Biochemist: How does an antibody grip a patch where greasy tryptophan, leucine and methionine side chains lie among acidic groups and loop backbone? That is the problem this bacterial tetratricopeptide repeat protein poses.

The target sequence is: MKKILILILTLASVQGFTEEFNASTEYSRLETLYNHEIELGHYDRAIKILLDLDEMFPGETEILFKLVDAYVKKGKAVPCWIMLSPWSAATESDILNRKKAEKLLENKDLKNHCN

The starting antibody Fv is: VH: QVQLVQSGAEVKKPGSSVKVSCKASGGSIDDYLIGWVRQAPGQGLEWVGSVFSKFDFENYARKFQGRVTITADKSSNIAYMELTSLRFEDTAVYYCARSNNRYNIGPPTFSYYGMDVWGQGTTVTVSS VL: QSALTQPPSASGSPGQSVTISCTGTYNDIGRNNYISWYQQHAGKVPKLMIFEVSKRPSGVPDRFSGSKSGNTASLTVSGLQAEDEADYYCSSFKYRRVITVFGGGTKLTVL

The two are predicted to dock like this:
């Protein structure tokens, strides 16, 4: 959360005000909706929100980890492209998020298929 | 440091099958996307399929769908490619290759994109 | 037909620069940054020269460079040397479907 917000503010110094403002507002809106759907156990809706977030922020490890976690909580196979995505490895948190995702896949009786 | 060593040359008749092995050393085959690429005499490189054994992922090029099976055995550190219903045009050198997950140039990422380690190739000849 | 189109041949004299093109679709090249270049000397296994459009693996000389404009990726070999005579292949990897495609290859001759 704080890393994504810091990244958005940093990009504002390089990009136009309207573009950065729209991205920051949309990220906050989608994160609020995601938290709400997760609290209600609506994993299909939560996954849809995370897919929109991943398109906006490719390689963001919190989003990718949450995708893995949501598929596992739903009891469904995790699409293979998620683990093949270009996960950021810039921080200790990024590396941890990747390892947590790998651990979830090792400990579940789930089939993983490339579509 | 990672090395891929493939099984030896094969001579096969049309309609038969071949299974090529690819043993990894210096690293676990689980950690890589392993691709299979073939090259017919005087021709270019052609992707056959790939496997990522850690997550049980595989996919194949459309022209090989239904005739190829690519697998990996985590315990032996060996990947396999089996091609069935062999034809004369399947005569080629078959390579296995790993895609590297490195982040030492530009922004650090986990990515599986370049085939940076190649096996020595396995010549498969389909002849009557 | 190869999914990616390369010229079948290219040539240059020692010390010159040569550029090899690789043209594909928007999905294979234009929007995709997972493009690699391979060098293959006669009778040898392919060697990765460029990945992610323009990045060089450790040990690849900086006279090999990659770029992309629109649906065309390019490999440039500057300061051409005799040992650069080889076949060169581009490739595109789409992680969404786990699909790799290769160009048809370019035979580079050093005159």

Structural biologist: It has to cover the nonpolar surface while leaving polar groups with partners or water. The structures and binding effects here may be plausible, but all are computed, not measured. Numbering runs sequentially along each chain, and I mark antibody residues as heavy or light.

Biochemist: The first step is heavy F57->Y. In CDR-H2, that phenylalanine rests against target C80, L84, N112 and C114. What does a hydroxyl do?

Structural biologist: It is strongly disfavored by the calculation, and no reliable pose emerges. The hydroxyl may be hard to accommodate against that partly nonpolar surface.

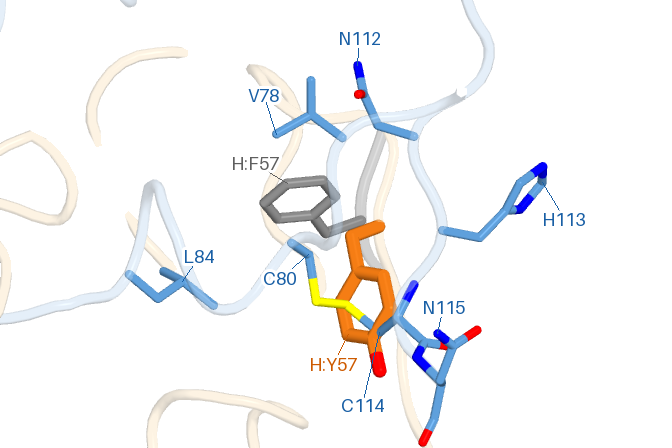
Heavy F57->Y overlaid on the earlier pose near target C80, L84 and C114, with the old side chain gray, the new one orange and target residues blue. Throughout, dashed lines are the polar contacts of just the one model drawn; the text counts only contacts that most of the models share.

Biochemist: What about heavy T109->V, in CDR-H3? The threonine only grazes the target loop from P86 to A89.

Structural biologist: The prediction is essentially unchanged, so the starting design remains the running best. Valine brushes the same residues, suggesting that the threonine hydroxyl contributes little.

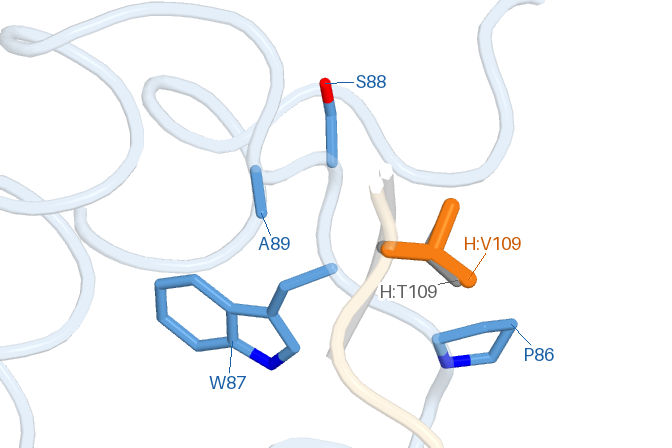
Heavy T109->V beside target P86, W87, S88 and A89.

Biochemist: Suppose heavy T109->G comes with light R97->N, where the CDR-L3 arginine just reaches target N115.

Structural biologist: The pair comes out behind in the prediction, with an uncertain pose. Such faint contacts hardly explain it, though glycine could loosen CDR-H3.

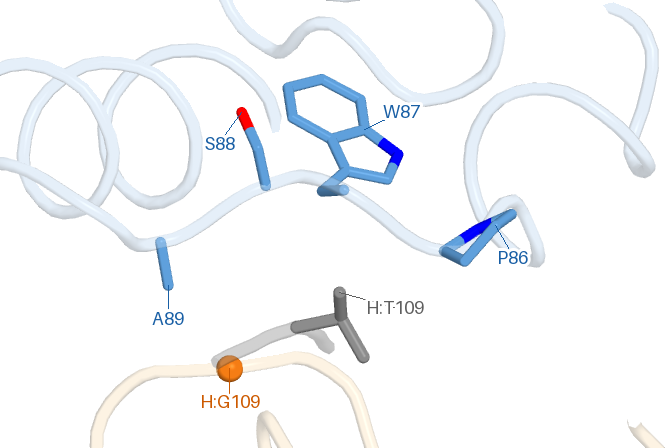
Heavy T109->G near target P86 through A89.

Biochemist: Now heavy F57->L, heavy T109->S and light R96->Y. Besides the heavy contacts we've covered, light R96 forms a salt bridge with target D54 and leans on W81.

Structural biologist: This variant is predicted to bind much worse and has no dependable pose. Tyrosine cannot supply the charge and leucine gives up an aromatic face; either could contribute.

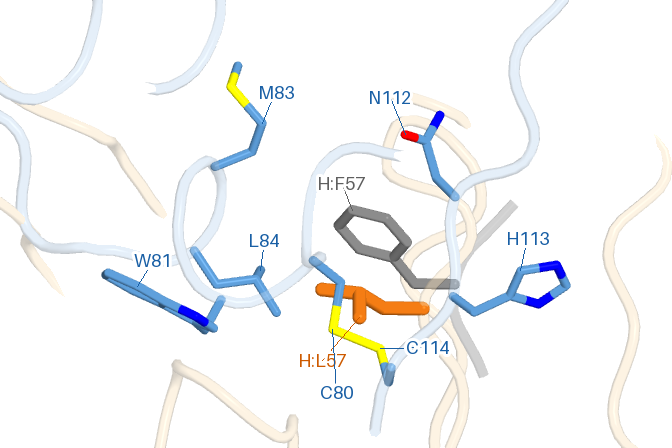
Heavy F57->L overlaid on the earlier pose near target C80, L84 and C114.

Biochemist: Take heavy F57->Y again, with heavy N100->S and P108->K. Heavy N100 has no lasting target contact, while heavy P108 lies against target A89 and A90, its backbone hydrogen-bonded to that of A89.

Structural biologist: It underperforms badly in silico, with no trustworthy placement. The tyrosine was already costly alone, so we learn little about its companions.

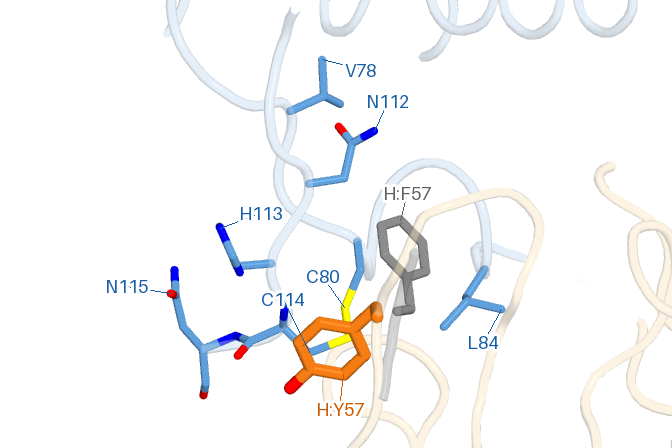
Heavy F57->Y overlaid on the earlier pose among target V78, C80, L84 and N112.

Biochemist: And heavy Y103->F with Y112->F? These CDR-H3 tyrosines touch target A89 and L84, respectively.

Structural biologist: The calculation disfavors the pair and leaves the pose unresolved. Both rings survive, so one or both hydroxyls may help with solvation or loop shape.

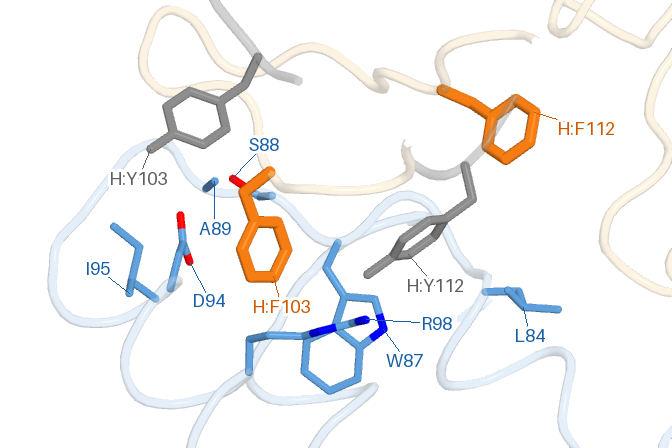
Heavy Y103->F and Y112->F overlaid on the earlier pose near target L84, A89 and R98.

Biochemist: The next step combines heavy F52->A, F57->W and T109->I. Heavy F52 shares target L84 with heavy F57, while heavy T109 skims the loop.

Structural biologist: That comes out far behind in the prediction, without a settled pose. Alanine might leave a gap over L84, and tryptophan might crowd its neighbors.

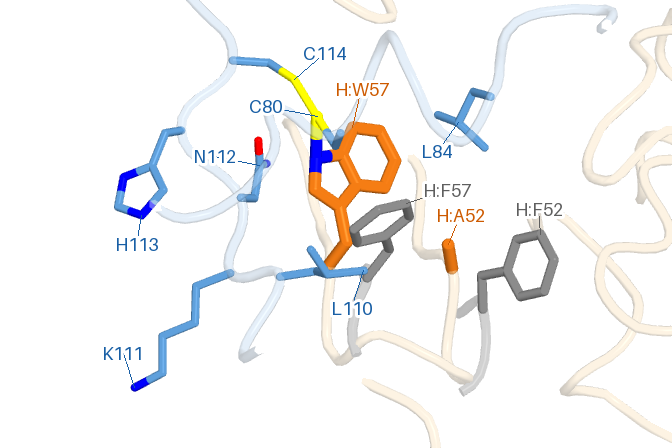
Heavy F57->W and F52->A near target C80, L84 and C114.

Biochemist: How about heavy F57->K, heavy P108->G and light R96->W? The old residues meet the target around C80, A89 and D54, respectively.

Structural biologist: Predicted binding is much worse, and the placement is unreliable. Plausible costs include a charge near nonpolar surface, a floppier loop and the missing salt bridge.

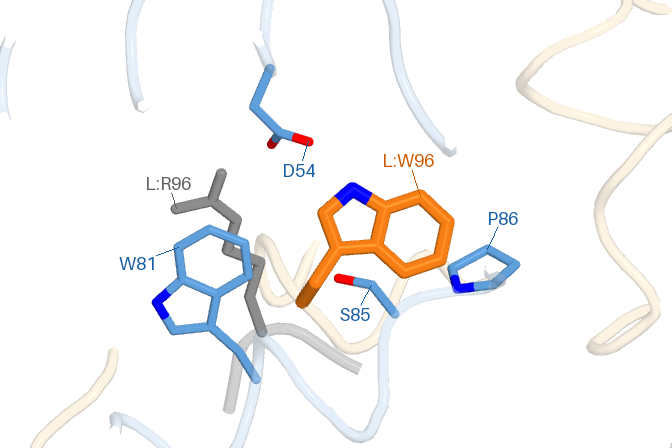
Light R96->W near target D54, W81, S85 and P86.

Biochemist: Light R96->W also appears with light Y95->M. The tyrosine covers target W81, L84, S85 and P86, next to the arginine's bridge to D54.

Structural biologist: The calculation strongly disfavors this too, offering no firm pose. Losing the arginine is a reasonable suspect, but methionine's own effect is unknown.

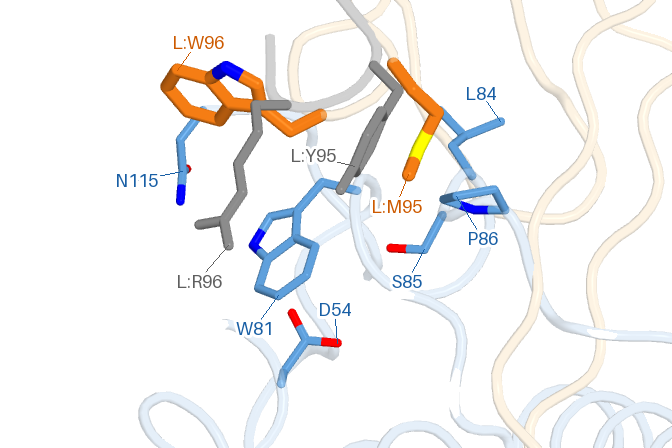
Light Y95->M and R96->W overlaid on the earlier pose near target D54, W81 and L84.

Biochemist: Consider light Y95->E, at that same patch, with heavy F110->Y. Heavy F110 contacts target W87, A89, I95 and R98, and makes a backbone hydrogen bond with W87.

Structural biologist: In silico it underperforms by a wide margin, with no convincing pose. Burying a carboxylate beside W81 and L84 would probably be expensive, and the added hydroxyl could also interfere.

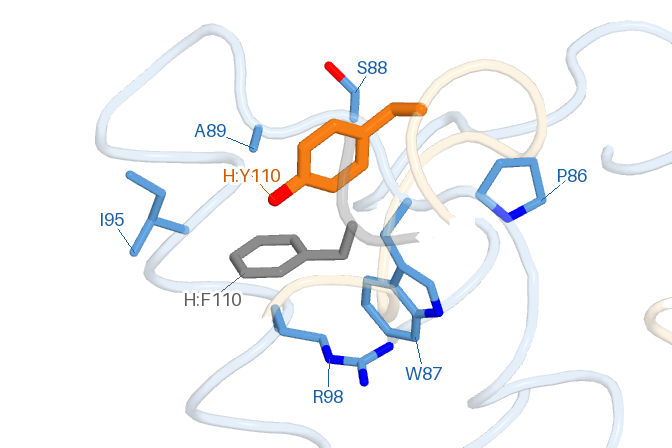
Heavy F110->Y overlaid on the earlier pose near target W87, A89, I95 and R98.

Biochemist: What of light Y95->P with R97->D, replacing the ring over target W81 and the arginine near N115?

Structural biologist: They are predicted to bind worse, and the pose is indeterminate. Proline may distort CDR-L3, or the charge reversal may suit this acidic neighborhood poorly. The starting design is still the running best.

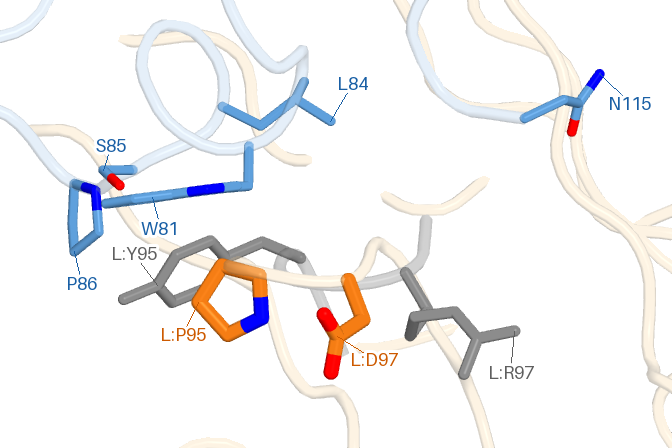
Light Y95->P and R97->D near target W81, L84, P86 and N115.

Biochemist: Then come heavy E58->T, R102->G and P107->V. The glutamate brushes target C114; the other two, in CDR-H3, have no persistent target contact.

Structural biologist: This comes out ahead in the prediction, and all three carry into the running best. Threonine still brushes C114, glycine and valine gain no steady partners, and heavy P108 stops packing against target A89. The contacts don't explain the gain; perhaps CDR-H3 adopts its bound shape more easily.

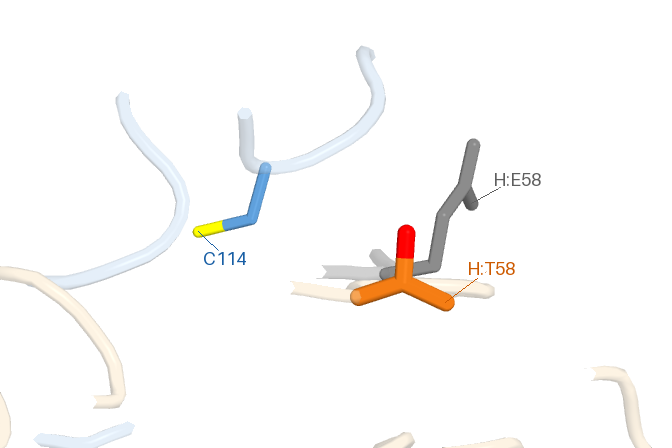
Heavy E58->T beside target C114.

Biochemist: On that background, take heavy F52->G, F57->Y and F110->V. The first ring touches target L84, the second now C80, M83 and N112, and the third W87, A89 and R98.

Structural biologist: The set is heavily disfavored by the calculation. The antibody shifts, the glycine and valine lose hold of the target, and the tyrosine settles on L84. Heavy N104 and V107 gain backbone hydrogen bonds to target R98, but heavy K54 loses its salt bridge to E102 and heavy F55 leaves L105. The new bonds apparently cannot replace what is lost.

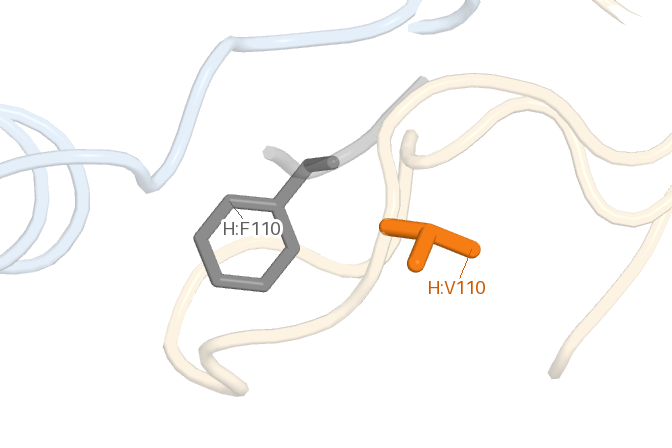
Heavy F110->V with the old binder overlaid on the new pose and no target residue close enough to draw.

Biochemist: And heavy F110->L with light R96->N, changing the residues that meet target W87 and D54?

Structural biologist: That falls far behind in the prediction and yields no credible pose. Asparagine lacks arginine's reach and charge, and leucine may fit the loop less well than a ring. Their effects can't be separated.

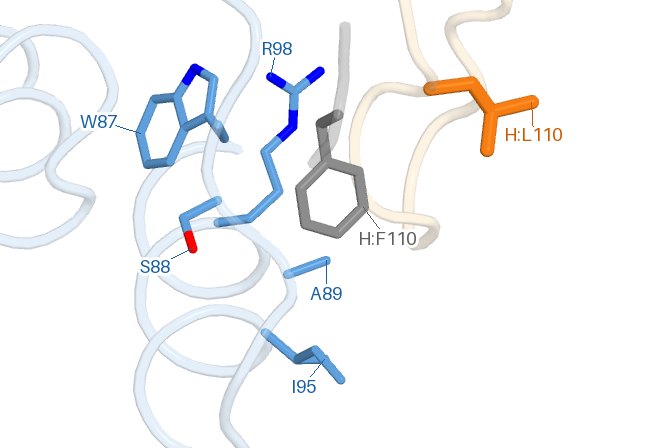
Heavy F110->L near target W87, A89, I95 and R98.

Biochemist: What happens with heavy T58->E, restoring glutamate where threonine grazes target C114?

Structural biologist: The prediction is about level, so threonine stays. Glutamate makes the same glancing contact. This suggests the earlier gain came from heavy R102->G, P107->V or both.

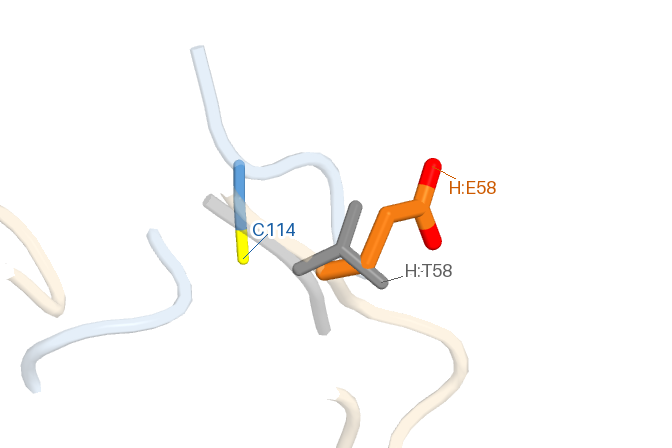
Heavy T58->E next to target C114.

Biochemist: Next is light Y95->L alone. In the running best, the tyrosine lies against target L84, S85 and P86.

Structural biologist: It outperforms the running best in silico and is kept. Leucine contacts W81, L84 and S85, and the pose shifts. Light R31 gains a salt bridge to target E55, and light R96 a hydrogen bond to the backbone of L51. Some heavy-chain contacts go, including the backbone bond from heavy P108 to target A89. A compact hydrophobe seems to let the light chain seat more snugly.

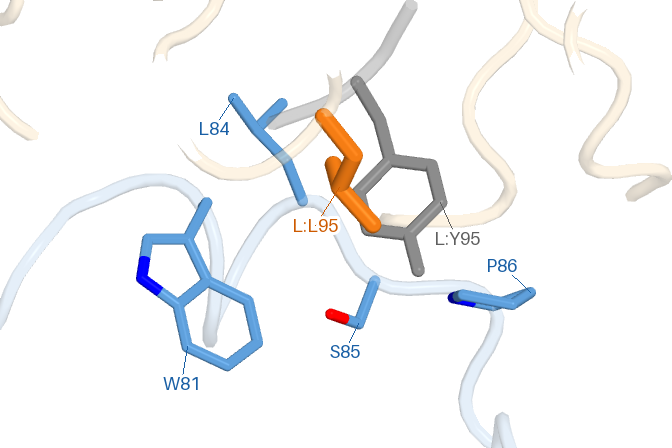
Light Y95->L near target W81, L84, S85 and P86.

Biochemist: How do heavy F55->W and Y103->V fare? The CDR-H2 phenylalanine touches target M83, L105 and C114, and the tyrosine now rests on R98.

Structural biologist: The calculation favors them, and both join the running best. Tryptophan keeps those partners and adds E102, valine makes no steady contact, and heavy F110 gains packing against target W87. The broader ring may cover the helical surface better, though neither mutation is isolated.

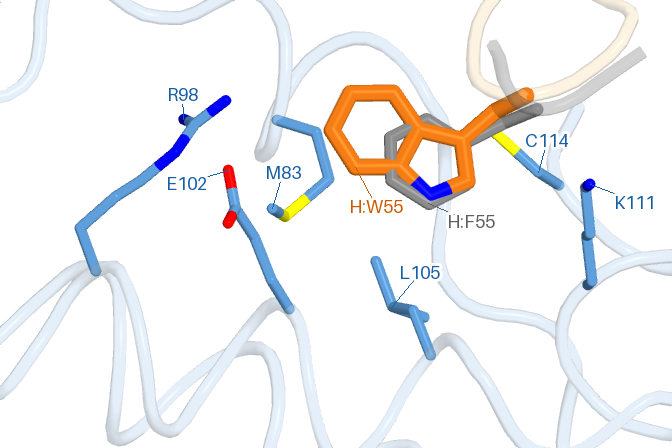
Heavy F55->W near target M83, E102, L105 and C114.

Biochemist: Where does that leave the design?

Structural biologist: That variant is the overall best, predicted to bind far better than the start, with a confidently modelled interface. It carries heavy F55->W, E58->T, R102->G, Y103->V and P107->V, plus light Y95->L.

Its sequence is: VH: QVQLVQSGAEVKKPGSSVKVSCKASGGSIDDYLIGWVRQAPGQGLEWVGSVFSKWDFTNYARKFQGRVTITADKSSNIAYMELTSLRFEDTAVYYCARSNNGVNIGVPTFSYYGMDVWGQGTTVTVSS VL: QSALTQPPSASGSPGQSVTISCTGTYNDIGRNNYISWYQQHAGKVPKLMIFEVSKRPSGVPDRFSGSKSGNTASLTVSGLQAEDEADYYCSSFKLRRVITVFGGGTKLTVL

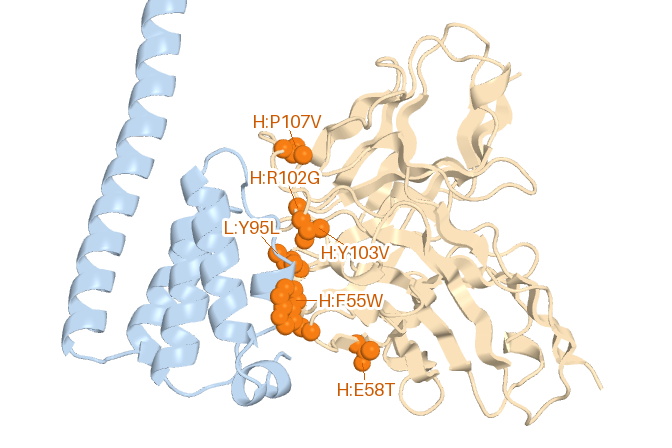
The whole final complex, with the target pale blue, the binder pale orange and side chains that differ from the start as orange spheres.

Biochemist: So what does this target want from a binder?

Structural biologist: The predictions favor nonpolar cover for target C80 through W87. Heavy F52 sits on L84, heavy F57 on C80, heavy W55 on M83 and L105, and heavy F110 on P86 and W87. Those positions appear to suit aromatic rings, whereas light 95 does better with leucine than tyrosine, joining light V98 over W81 and L84.

Around that patch, the modelled interface pairs positive side chains with target acids: heavy K54 with E102, light R96 with D54 and light R31 with E55. CDR-H3 positions without steady contacts also seem worth varying.

The predictions argue most directly against tyrosine at heavy 57. Replacing heavy F52, heavy F110 or light R96, or putting an acid or proline at light 95, also looks risky, although those mutations only ever appear alongside others.